# Supplementary Note: Substitutions in a Nanobody Modelled Against a DUF523 Domain-Containing Protein

A single tryptophan, set among arginines and lysines, is the most distinctive residue of the surface studied here. It belongs to a bacterial DUF523 domain-containing protein, and the binder is a nanobody.

Target sequence: MLVSACLLGCRCRWDGRDKLDAALVGRIGSDAVAFCPEEAAGLGTPRPRASFQGGDGEAVWSGKARVLDEHGRDVTRDFKRGAARALAAALGAGLTSAVLKEGSPSCGTGWVEVEGVRVGGVGVTAALFARAGLMTAPA

Starting binder sequence: EVQLVESGGGLVQTGGSLRLSCTASGSISSFLLIGWYRQVPGTQYELVAGIDNTDFDFYEDSVKGRFTISRDNAKNTLYLQMNSLKPEDTGMYYCAGVPRLPRSASWGQGTQVTVSS

Predicted structure:
Amino acid sequence: MLVSACLLGCRCRWDGRDKLDAALVGRIGSDAVAFCPEEAAGLGTPRPRASFQGGDGEAVWSGKARVLDEHGRDVTRDFKRGAARALAAALGAGLTSAVLKEGSPSCGTGWVEVEGVRVGGVGVTAALFARAGLMTAPA
Amino acid sequence: EVQLVESGGGLVQTGGSLRLSCTASGSISSFLLIGWYRQVPGTQYELVAGIDNTDFDFYEDSVKGRFTISRDNAKNTLYLQMNSLKPEDTGMYYCAGVPRLPRSASWGQGTQVTVSS
Repeated sequence: MLVSACLLGCRCRWDGRDKLDAALVGRIGSDAVAFCPEEAAGLGTPRPRASFQGGDGEAVWSGKARVLDEHGRDVTRDFKRGAARALAAALGAGLTSAVLKEGSPSCGTGWVEVEGVRVGGVGVTAALFARAGLMTAPA
Repeated sequence: EVQLVESGGGLVQTGGSLRLSCTASGSISSFLLIGWYRQVPGTQYELVAGIDNTDFDFYEDSVKGRFTISRDNAKNTLYLQMNSLKPEDTGMYYCAGVPRLPRSASWGQGTQVTVSS
């Protein structure tokens, strides 16, 4: 299964921290493939915090929304590229499932923040994975 | 299920060009994202180039300016024009697509590209 890298202790979040989930690590063992779509997009760590404008990750793939960083830069293309790279890693390893960091503009599976408001929705990577037929679960 | 078939791979000298084709058994416009992926020996699969349903294209940094992705919806074919080829471009190249509707991703069998020095 592919797992958001910060959940496995990788310090690749926008603020350079992790979100280690020790219970998840114990359940998955050595079979996890760690991946950070935002680092894979070339955005670096640390990086300005990113958020949605106009809708969630589904809306991004429909051309109706975008992802902006806190400096006002449009990073939508970078988020799409990172999602495509994450999918390549998952499909190339023959994976059928992913555990994704909840609330992330890339990885959220149940909710994200759009223009500062928590809404039901999905991140850019989560949307692509669901459309590719991967099972996604929050962490 | 839409099948994807790659062609156009082969052996080429450094600095040479190849054009890869990927023909879909159904409508290529049915994909949210379709693109080219490669596995270079000793590495993970990587995105080479992709194009979404709004013609928003993406390139891996090492191929940007050398490779061009395009599609012909009338022929249900995706292309990758590869110019200025280098030995590090050697690998198995796959065409893959993510449907607009929730379904399994489509993945081709691959075509080998070998760039000799």

Residues are numbered sequentially along each chain as shown. The tryptophan is target W61. Around it lie the basic target residues R77, K80, R81, R85 and R131, and beside these runs a greasy strip that includes L87, A88, L91 and L128. In the starting model, binder L32 (CDR1) rested on W61 and L33 (CDR1) on L128. D52 (CDR2) formed a salt bridge with K80, while F56 and F58 (CDR2) lay against R77 and K80. V98 (CDR3) covered L128, R131 and A132.

The structures are models, and every verdict on binding derives from a computed interface score, not a measurement. Each mutant was compared with the running best, which at the outset was the starting design.

## F56->D with R103->N

The mutant carrying F56->D (CDR2) and R103->N (CDR3) was flagged as probably tighter than the running best, and both substitutions were carried forward. F56 had lain flat against target R77. D56 kept that contact and added salt bridges to R77 and K80. R103 had only grazed R131, A132 and G133, whereas N103 formed backbone-to-backbone hydrogen bonds with R131 and G133. A105 lost its packing on A132. An acid facing two basic residues plausibly helped, but the pair was not separated.

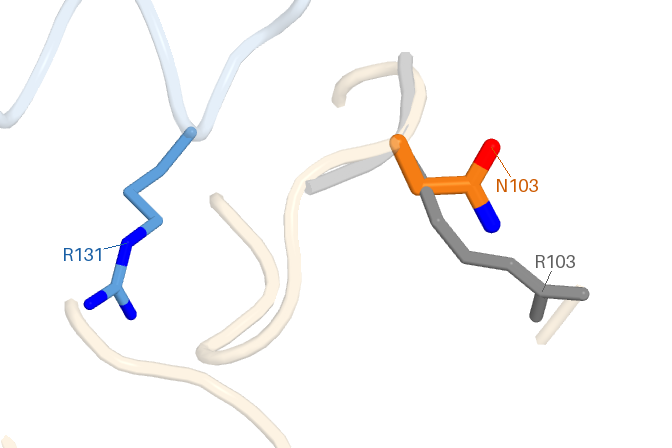
R103->N beside target R131, with the old side chain in gray, the new one in orange and the target residue in blue. Here and below, any dashes link polar atoms that lie close in one sampled model; the description keeps to bonds found in a majority of the models.

## D52->G with R100->S

After D52->G (CDR2) and R100->S (CDR3), the binder was predicted to show a loss in affinity relative to the running best, which stayed in place. D52 had packed against W61 and K80 and formed a salt bridge with K80; G52 held no steady contact with the target. S100 kept the backbone hydrogen bond to R131 that R100 had made. The missing acid opposite K80 is therefore the likelier cause, though this remains an inference.

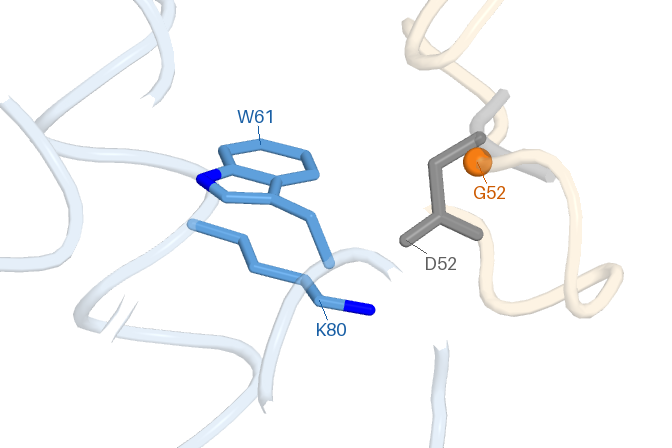
D52->G beside target W61 and K80.

## N53->A with V98->Q

Substitutions N53->A (CDR2) and V98->Q (CDR3) were predicted to render the binder more potent than the running best, and the mutant took its place. N53 had only brushed W61, and A53 made no steady contact. Q98 still packed against L128, R131 and A132, as V98 had, and its side chain added a hydrogen bond to the backbone of R131. Backbone pairings from N103 to G133 and from A105 to A132 disappeared. Glutamine's polar end may have repaid those losses.

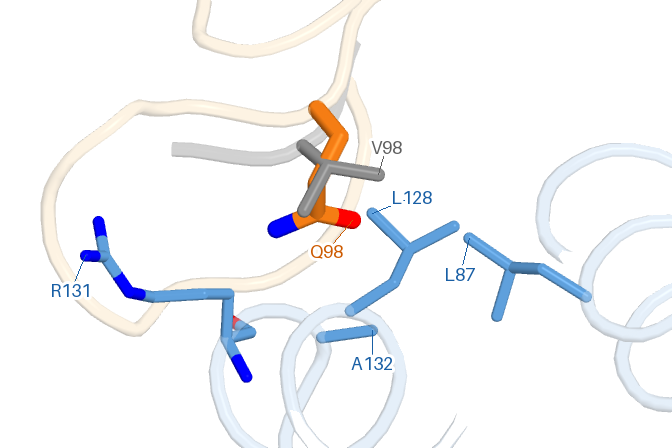
V98->Q beside target L87, L128, R131 and A132.

## F58->P with Y59->F

The mutant with F58->P and Y59->F, neighbors in CDR2, was flagged as probably much looser than the running best and was set aside. F58 had covered K80, R81 and A84, but P58 held nothing steadily. F59 packed against R77 and R81, yet the backbone hydrogen bond from position 59 to R81 was gone. D56 also lost its salt bridge with R77. Proline restricts the backbone, which may have disturbed this stretch of the loop.

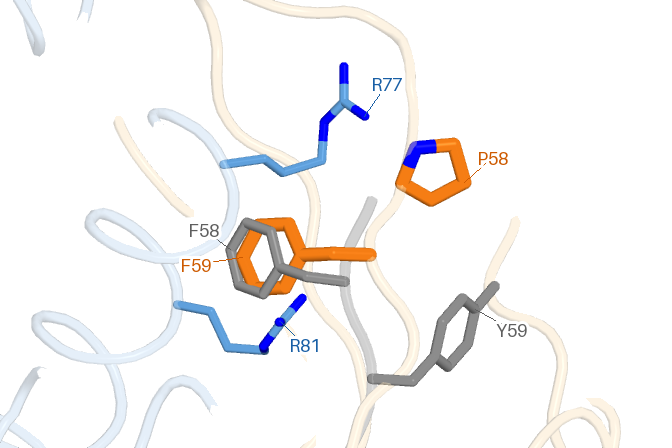
F58->P and Y59->F near target R77 and R81, with the old binder laid onto the new pose.

## L32->F, T54->I, F58->L and Q98->V

After L32->F (CDR1), T54->I and F58->L (CDR2) and Q98->V (CDR3), the binder was predicted to show a loss in affinity, and the running best was retained. F32 reached L128 and R131 as well as W61. I54 packed against S62 and G63 but gave up T54's hydrogen bond to K80. L58 touched only K80, and V98 lost the hydrogen bond to the backbone of R131. Extra greasy contact may not have offset the lost polar links; the four effects cannot be separated.

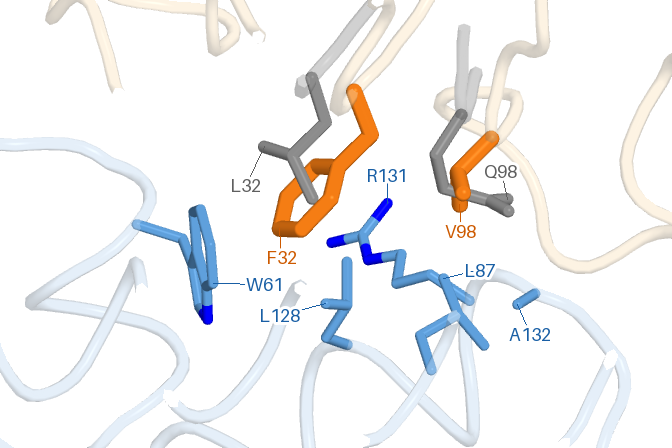
Q98->V and L32->F beside target W61, L87, L128, R131 and A132.

## F58->Q, P99->F, L101->D and P102->I

Substitutions F58->Q (CDR2) and P99->F, L101->D and P102->I (CDR3) were predicted to render the binder more potent than the running best, and all four were carried forward. Q58 packed against R81 alone, where F58 had also covered K80 and A84. F99 and D101 stayed at the fringe of R131, as their predecessors had, and I102 drew back from it. Elsewhere, D56 packed against K80, the backbone of D57 bonded to R77, and the backbone bond of Y59 moved from R81 to R85. An acid near R131 may have helped, but the contacts do not single out one substitution.

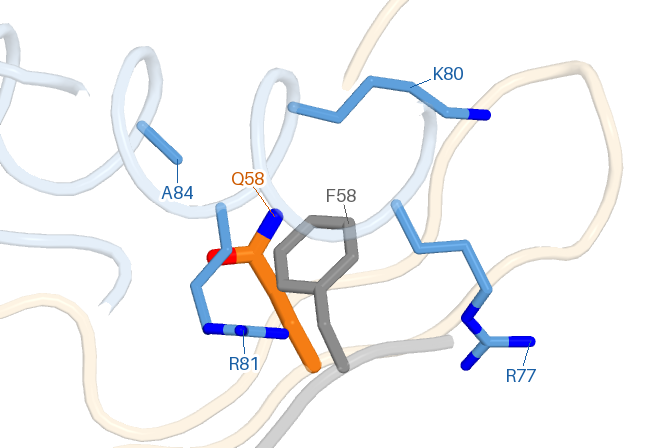
F58->Q beside target R77, K80, R81 and A84.

## L33->Y with D52->T

The mutant with L33->Y (CDR1) and D52->T (CDR2) was flagged as probably much looser than the running best and was not adopted. L33 had packed against L128, while D52 had held K80 through a salt bridge and rested on W61. The model settled on no reliable placement for the mutant, so its new contacts cannot be read. Added bulk at 33 and lost charge at 52 are both plausible causes.

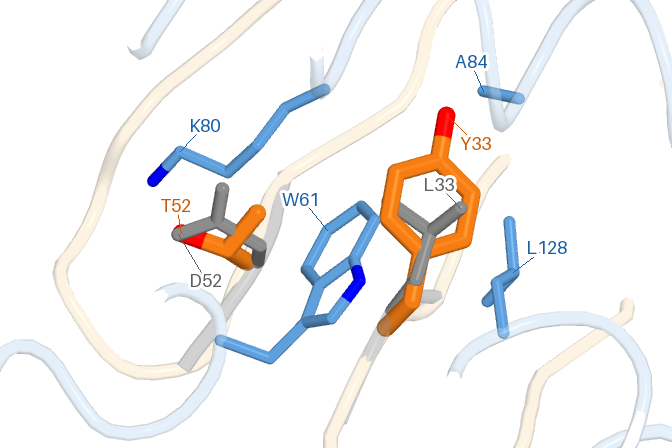
L33->Y and D52->T near target W61, K80, A84 and L128, with the mutant laid onto the earlier pose.

## L32->G, L33->F, N103->R and S104->T

After L32->G and L33->F (CDR1) and N103->R and S104->T (CDR3), the binder was predicted to show a large loss in affinity, and the running best stood. L32 had rested on W61 and L33 on L128. N103 had packed against A130 and hydrogen-bonded to R131, and S104 had paired with R131 backbone to backbone. Again no dependable pose emerged. Returning a positive charge near R131 may have hurt, but the contacts cannot confirm it.

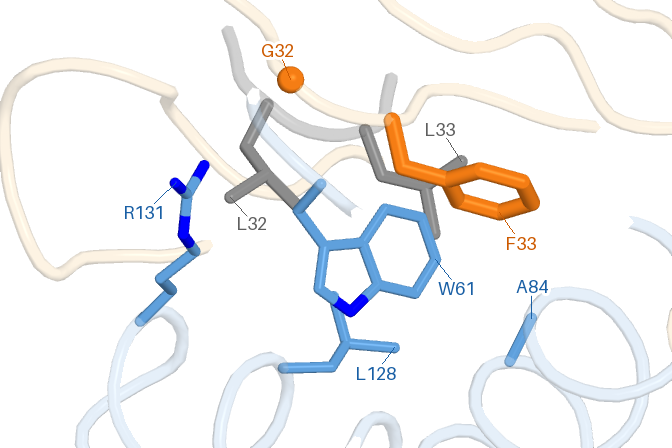
L33->F and L32->G near target W61, A84, L128 and R131.

## L32->W, R100->I, D101->N and S104->K

Substitutions L32->W (CDR1) and R100->I, D101->N and S104->K (CDR3) were predicted to render the binder far less potent than the running best, and none was kept. W32 spread over E58, W61, A127, L128 and R131, well beyond L32's contact with W61. In CDR3, however, the backbone hydrogen bonds from positions 100 and 104 to R131 both vanished. The loop also lost an acid and gained a lysine, a charge change that probably suits this basic surface poorly.

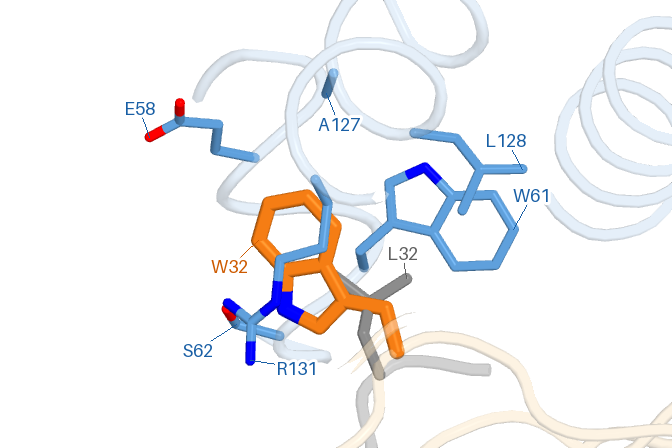
L32->W beside target E58, W61, S62, A127, L128 and R131.

## D57->E with Q98->V

The mutant with D57->E (CDR2) and Q98->V (CDR3) was flagged as probably looser than the running best, which remained unchanged. D57 had joined R77 through both a salt bridge and a backbone hydrogen bond; E57 kept only the latter. V98 still covered L128, R131 and A132 but lost Q98's contact with L87. Backbone bonds from Y59 to R85 and from R100 to R131 also went. Glutamate has the same charge but a longer side chain, which may have fitted less well.

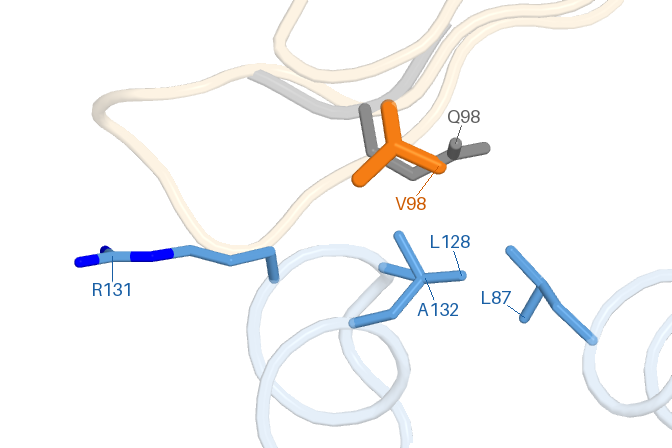
Q98->V beside target L87, L128, R131 and A132.

## L32->R with T54->V

After L32->R (CDR1) and T54->V (CDR2), the binder was predicted to show a large loss in affinity, and neither substitution was retained. R32 formed a salt bridge with E58, packed against W61, L128 and R131, and hydrogen-bonded through its side chain to the backbone of A127. It also sat close to the like charge of R131. V54 lost T54's hydrogen bond to K80. Repulsion from R131 may have outweighed the new contacts at position 32.

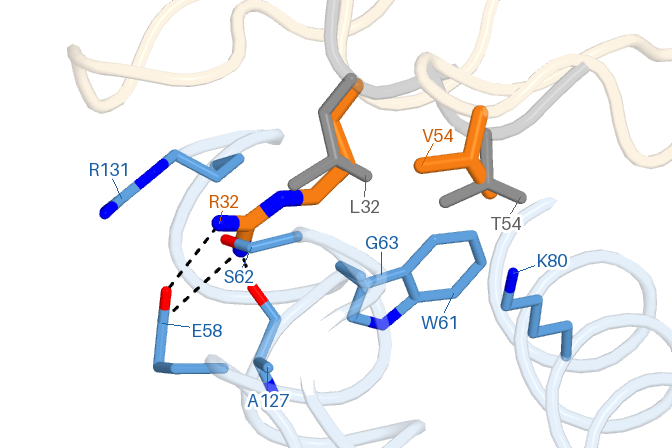
L32->R and T54->V beside target E58, W61, S62, G63, K80, A127 and R131.

## L32->W, D56->E, Q58->W and Q98->Y

Substitutions L32->W (CDR1), D56->E and Q58->W (CDR2) and Q98->Y (CDR3) were predicted to render the binder far less potent than the running best, which was kept. The residues replaced had covered W61 (L32), bridged R77 and K80 (D56), packed against R81 (Q58) and spanned L87, L128, R131 and A132 (Q98). The mutant had no trustworthy pose. Three large aromatic side chains may have been too bulky for the existing fit.

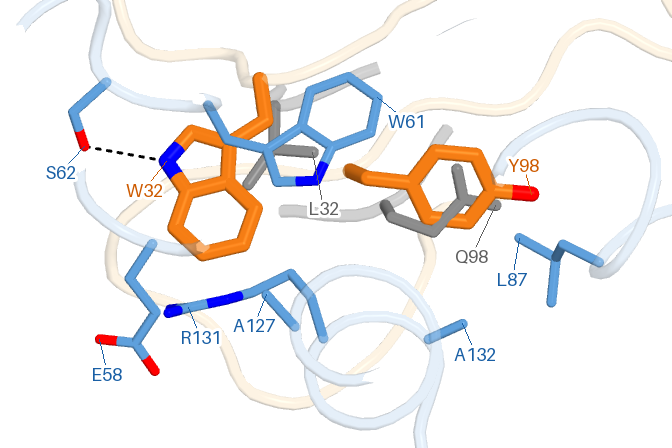
Q98->Y and L32->W near target E58, W61, S62, L87, A127, R131 and A132.

## S104->E with A105->I

The mutant with S104->E and A105->I, both in CDR3, was flagged as probably indistinguishable from the running best, and it was not carried forward. E104 lost S104's backbone pairing with R131 and merely skirted R131, A132 and G133. I105 packed against L91 and A132, where A105 had only grazed R131. The backbone bond from Y59 to R85 was also lost. New greasy contact may have balanced the lost hydrogen bonds.

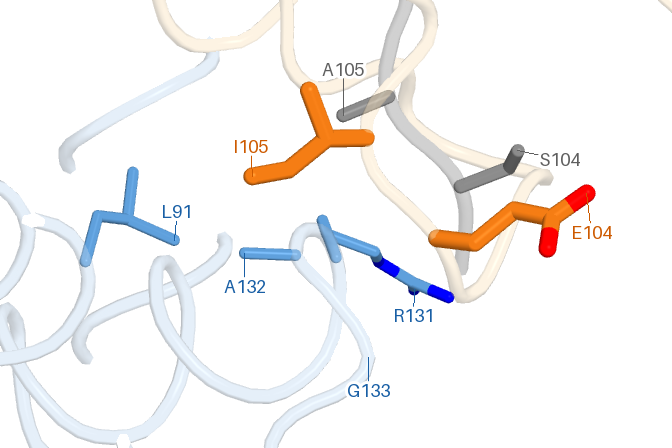
A105->I and S104->E beside target L91, R131, A132 and G133.

## Y59->K with D101->G

After Y59->K (CDR2) and D101->G (CDR3), the binder was predicted to show a large loss in affinity, and the running best held. The backbone of Y59 had bonded to R85; K59 came near R85 without that bond. G101, like D101, stayed at the edge of R131. D56 lost its salt bridge with R77, and R100 its backbone bond to R131. Together the substitutions added a positive charge and removed a negative one, probably unfavorable beside so many basic residues.

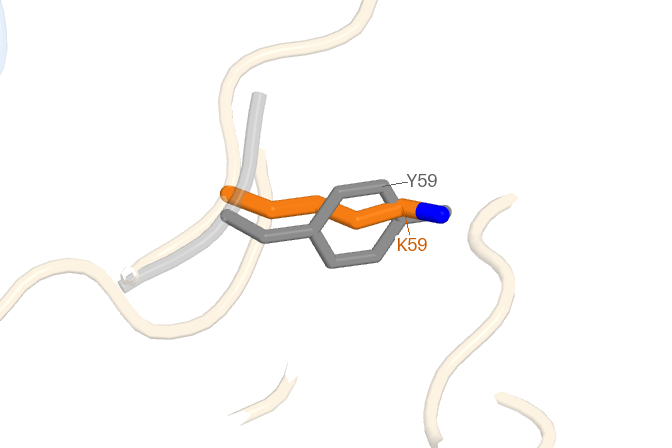
Y59->K, with no target residue close enough to be drawn.

## Q98->T with A105->V

Substitutions Q98->T and A105->V, both in CDR3, were predicted to render the binder equally potent to the running best, so the latter was retained. T98 kept L128, R131 and A132 but lost L87. V105 packed against L91 and A132, contacts A105 had lacked. The backbone bond from Y59 to R85 was missing here too. Valine's larger greasy surface may have made up for the smaller residue at 98.

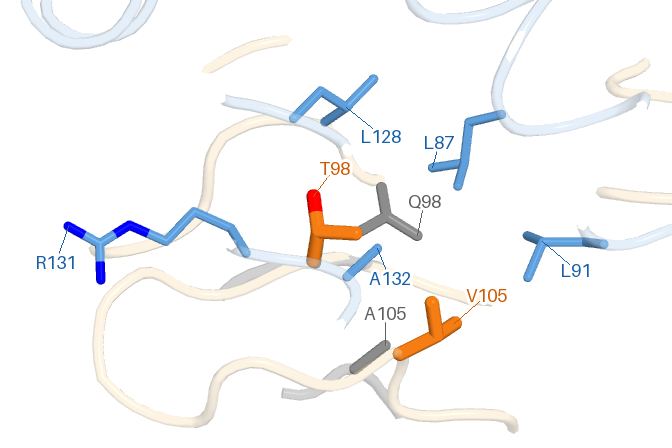
Q98->T and A105->V beside target L87, L91, L128, R131 and A132.

## Q58->L with Q98->V

The mutant with Q58->L (CDR2) and Q98->V (CDR3) was flagged as probably much looser than the running best and was dropped. L58 packed against R77 and K80 instead of R81, and V98 lost L87. E60 gained a salt bridge with R85, but D57 lost its own with R77. Two polar side chains had become greasy in strongly basic surroundings, which may have contributed.

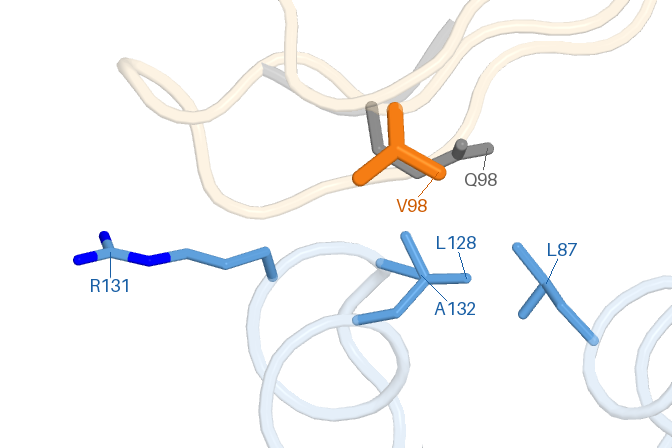
Q98->V beside target L87, L128, R131 and A132.

## D52->T with I102->Y

After D52->T (CDR2) and I102->Y (CDR3), the binder was predicted to show a loss in affinity, and neither substitution was adopted. T52 still touched W61 but lost the salt bridge with K80. Y102 packed against L87, A90, L91, L95 and L134, and its side chain hydrogen-bonded to the backbone of A90, L91 and L95. The whole pose shifted, however, and L32 left W61 while L33 left L128. The new tyrosine contacts apparently did not repay what was lost, including the acid opposite K80.

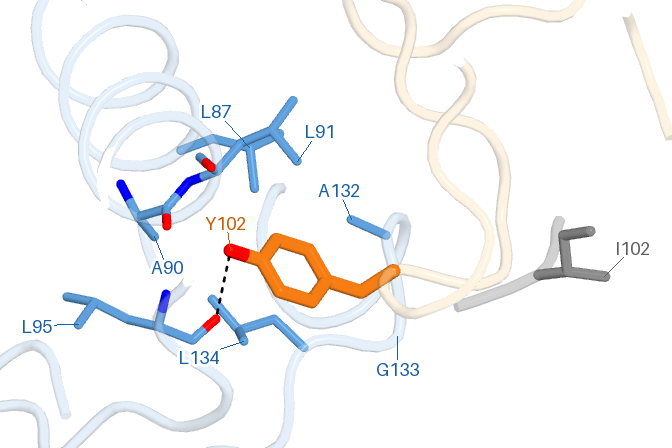
I102->Y beside target L87, A90, L91, L95, A132, G133 and L134, with the old binder laid onto the new pose.

## The overall best

The best design was the mutant that took up F58->Q, P99->F, L101->D and P102->I on top of F56->D, R103->N, N53->A and V98->Q. It was predicted to bind far more tightly than the starting design.

Final binder sequence: EVQLVESGGGLVQTGGSLRLSCTASGSISSFLLIGWYRQVPGTQYELVAGIDATDDDQYEDSVKGRFTISRDNAKNTLYLQMNSLKPEDTGMYYCAGQFRDINSASWGQGTQVTVSS

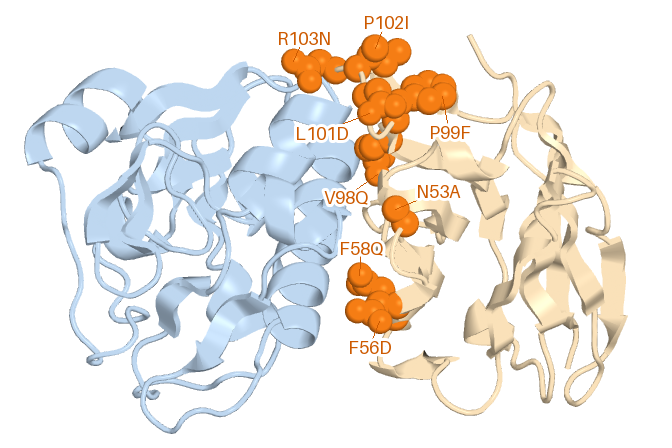
The whole final complex, with the target in pale blue, the binder in pale orange and the side chains that differ from the start as orange spheres.

## What this target wants from a binder

The predictions favor acids in CDR2 facing the basic patch. D52 serves K80, and each mutant lacking it was predicted to be worse. D56 serves R77 and K80, and D57 serves R77; glutamate appeared at each only in losing combinations. T54, which hydrogen-bonds to K80, was likewise replaced only in losing mutants.

In CDR1, the predictions favor leucine at 32, over W61, and at 33, over L128. Every replacement tried at either position came in a losing mutant, even when a larger side chain at 32 gained contacts.

At 58, glutamine beside R81 arrived with an improvement, while proline, leucine and tryptophan all accompanied losses. At 98, a side chain that is polar yet able to pack seems best. Glutamine came with a gain and threonine with parity, while valine, on each return, and tyrosine came with losses. Position 105 appears tolerant of modest greasy residues.

What to avoid most is added positive charge: R32, K59, R103 and K104 each appeared in a mutant predicted to be far worse. Most substitutions were tested in combination, so these preferences are stronger as a pattern than as verdicts on single residues.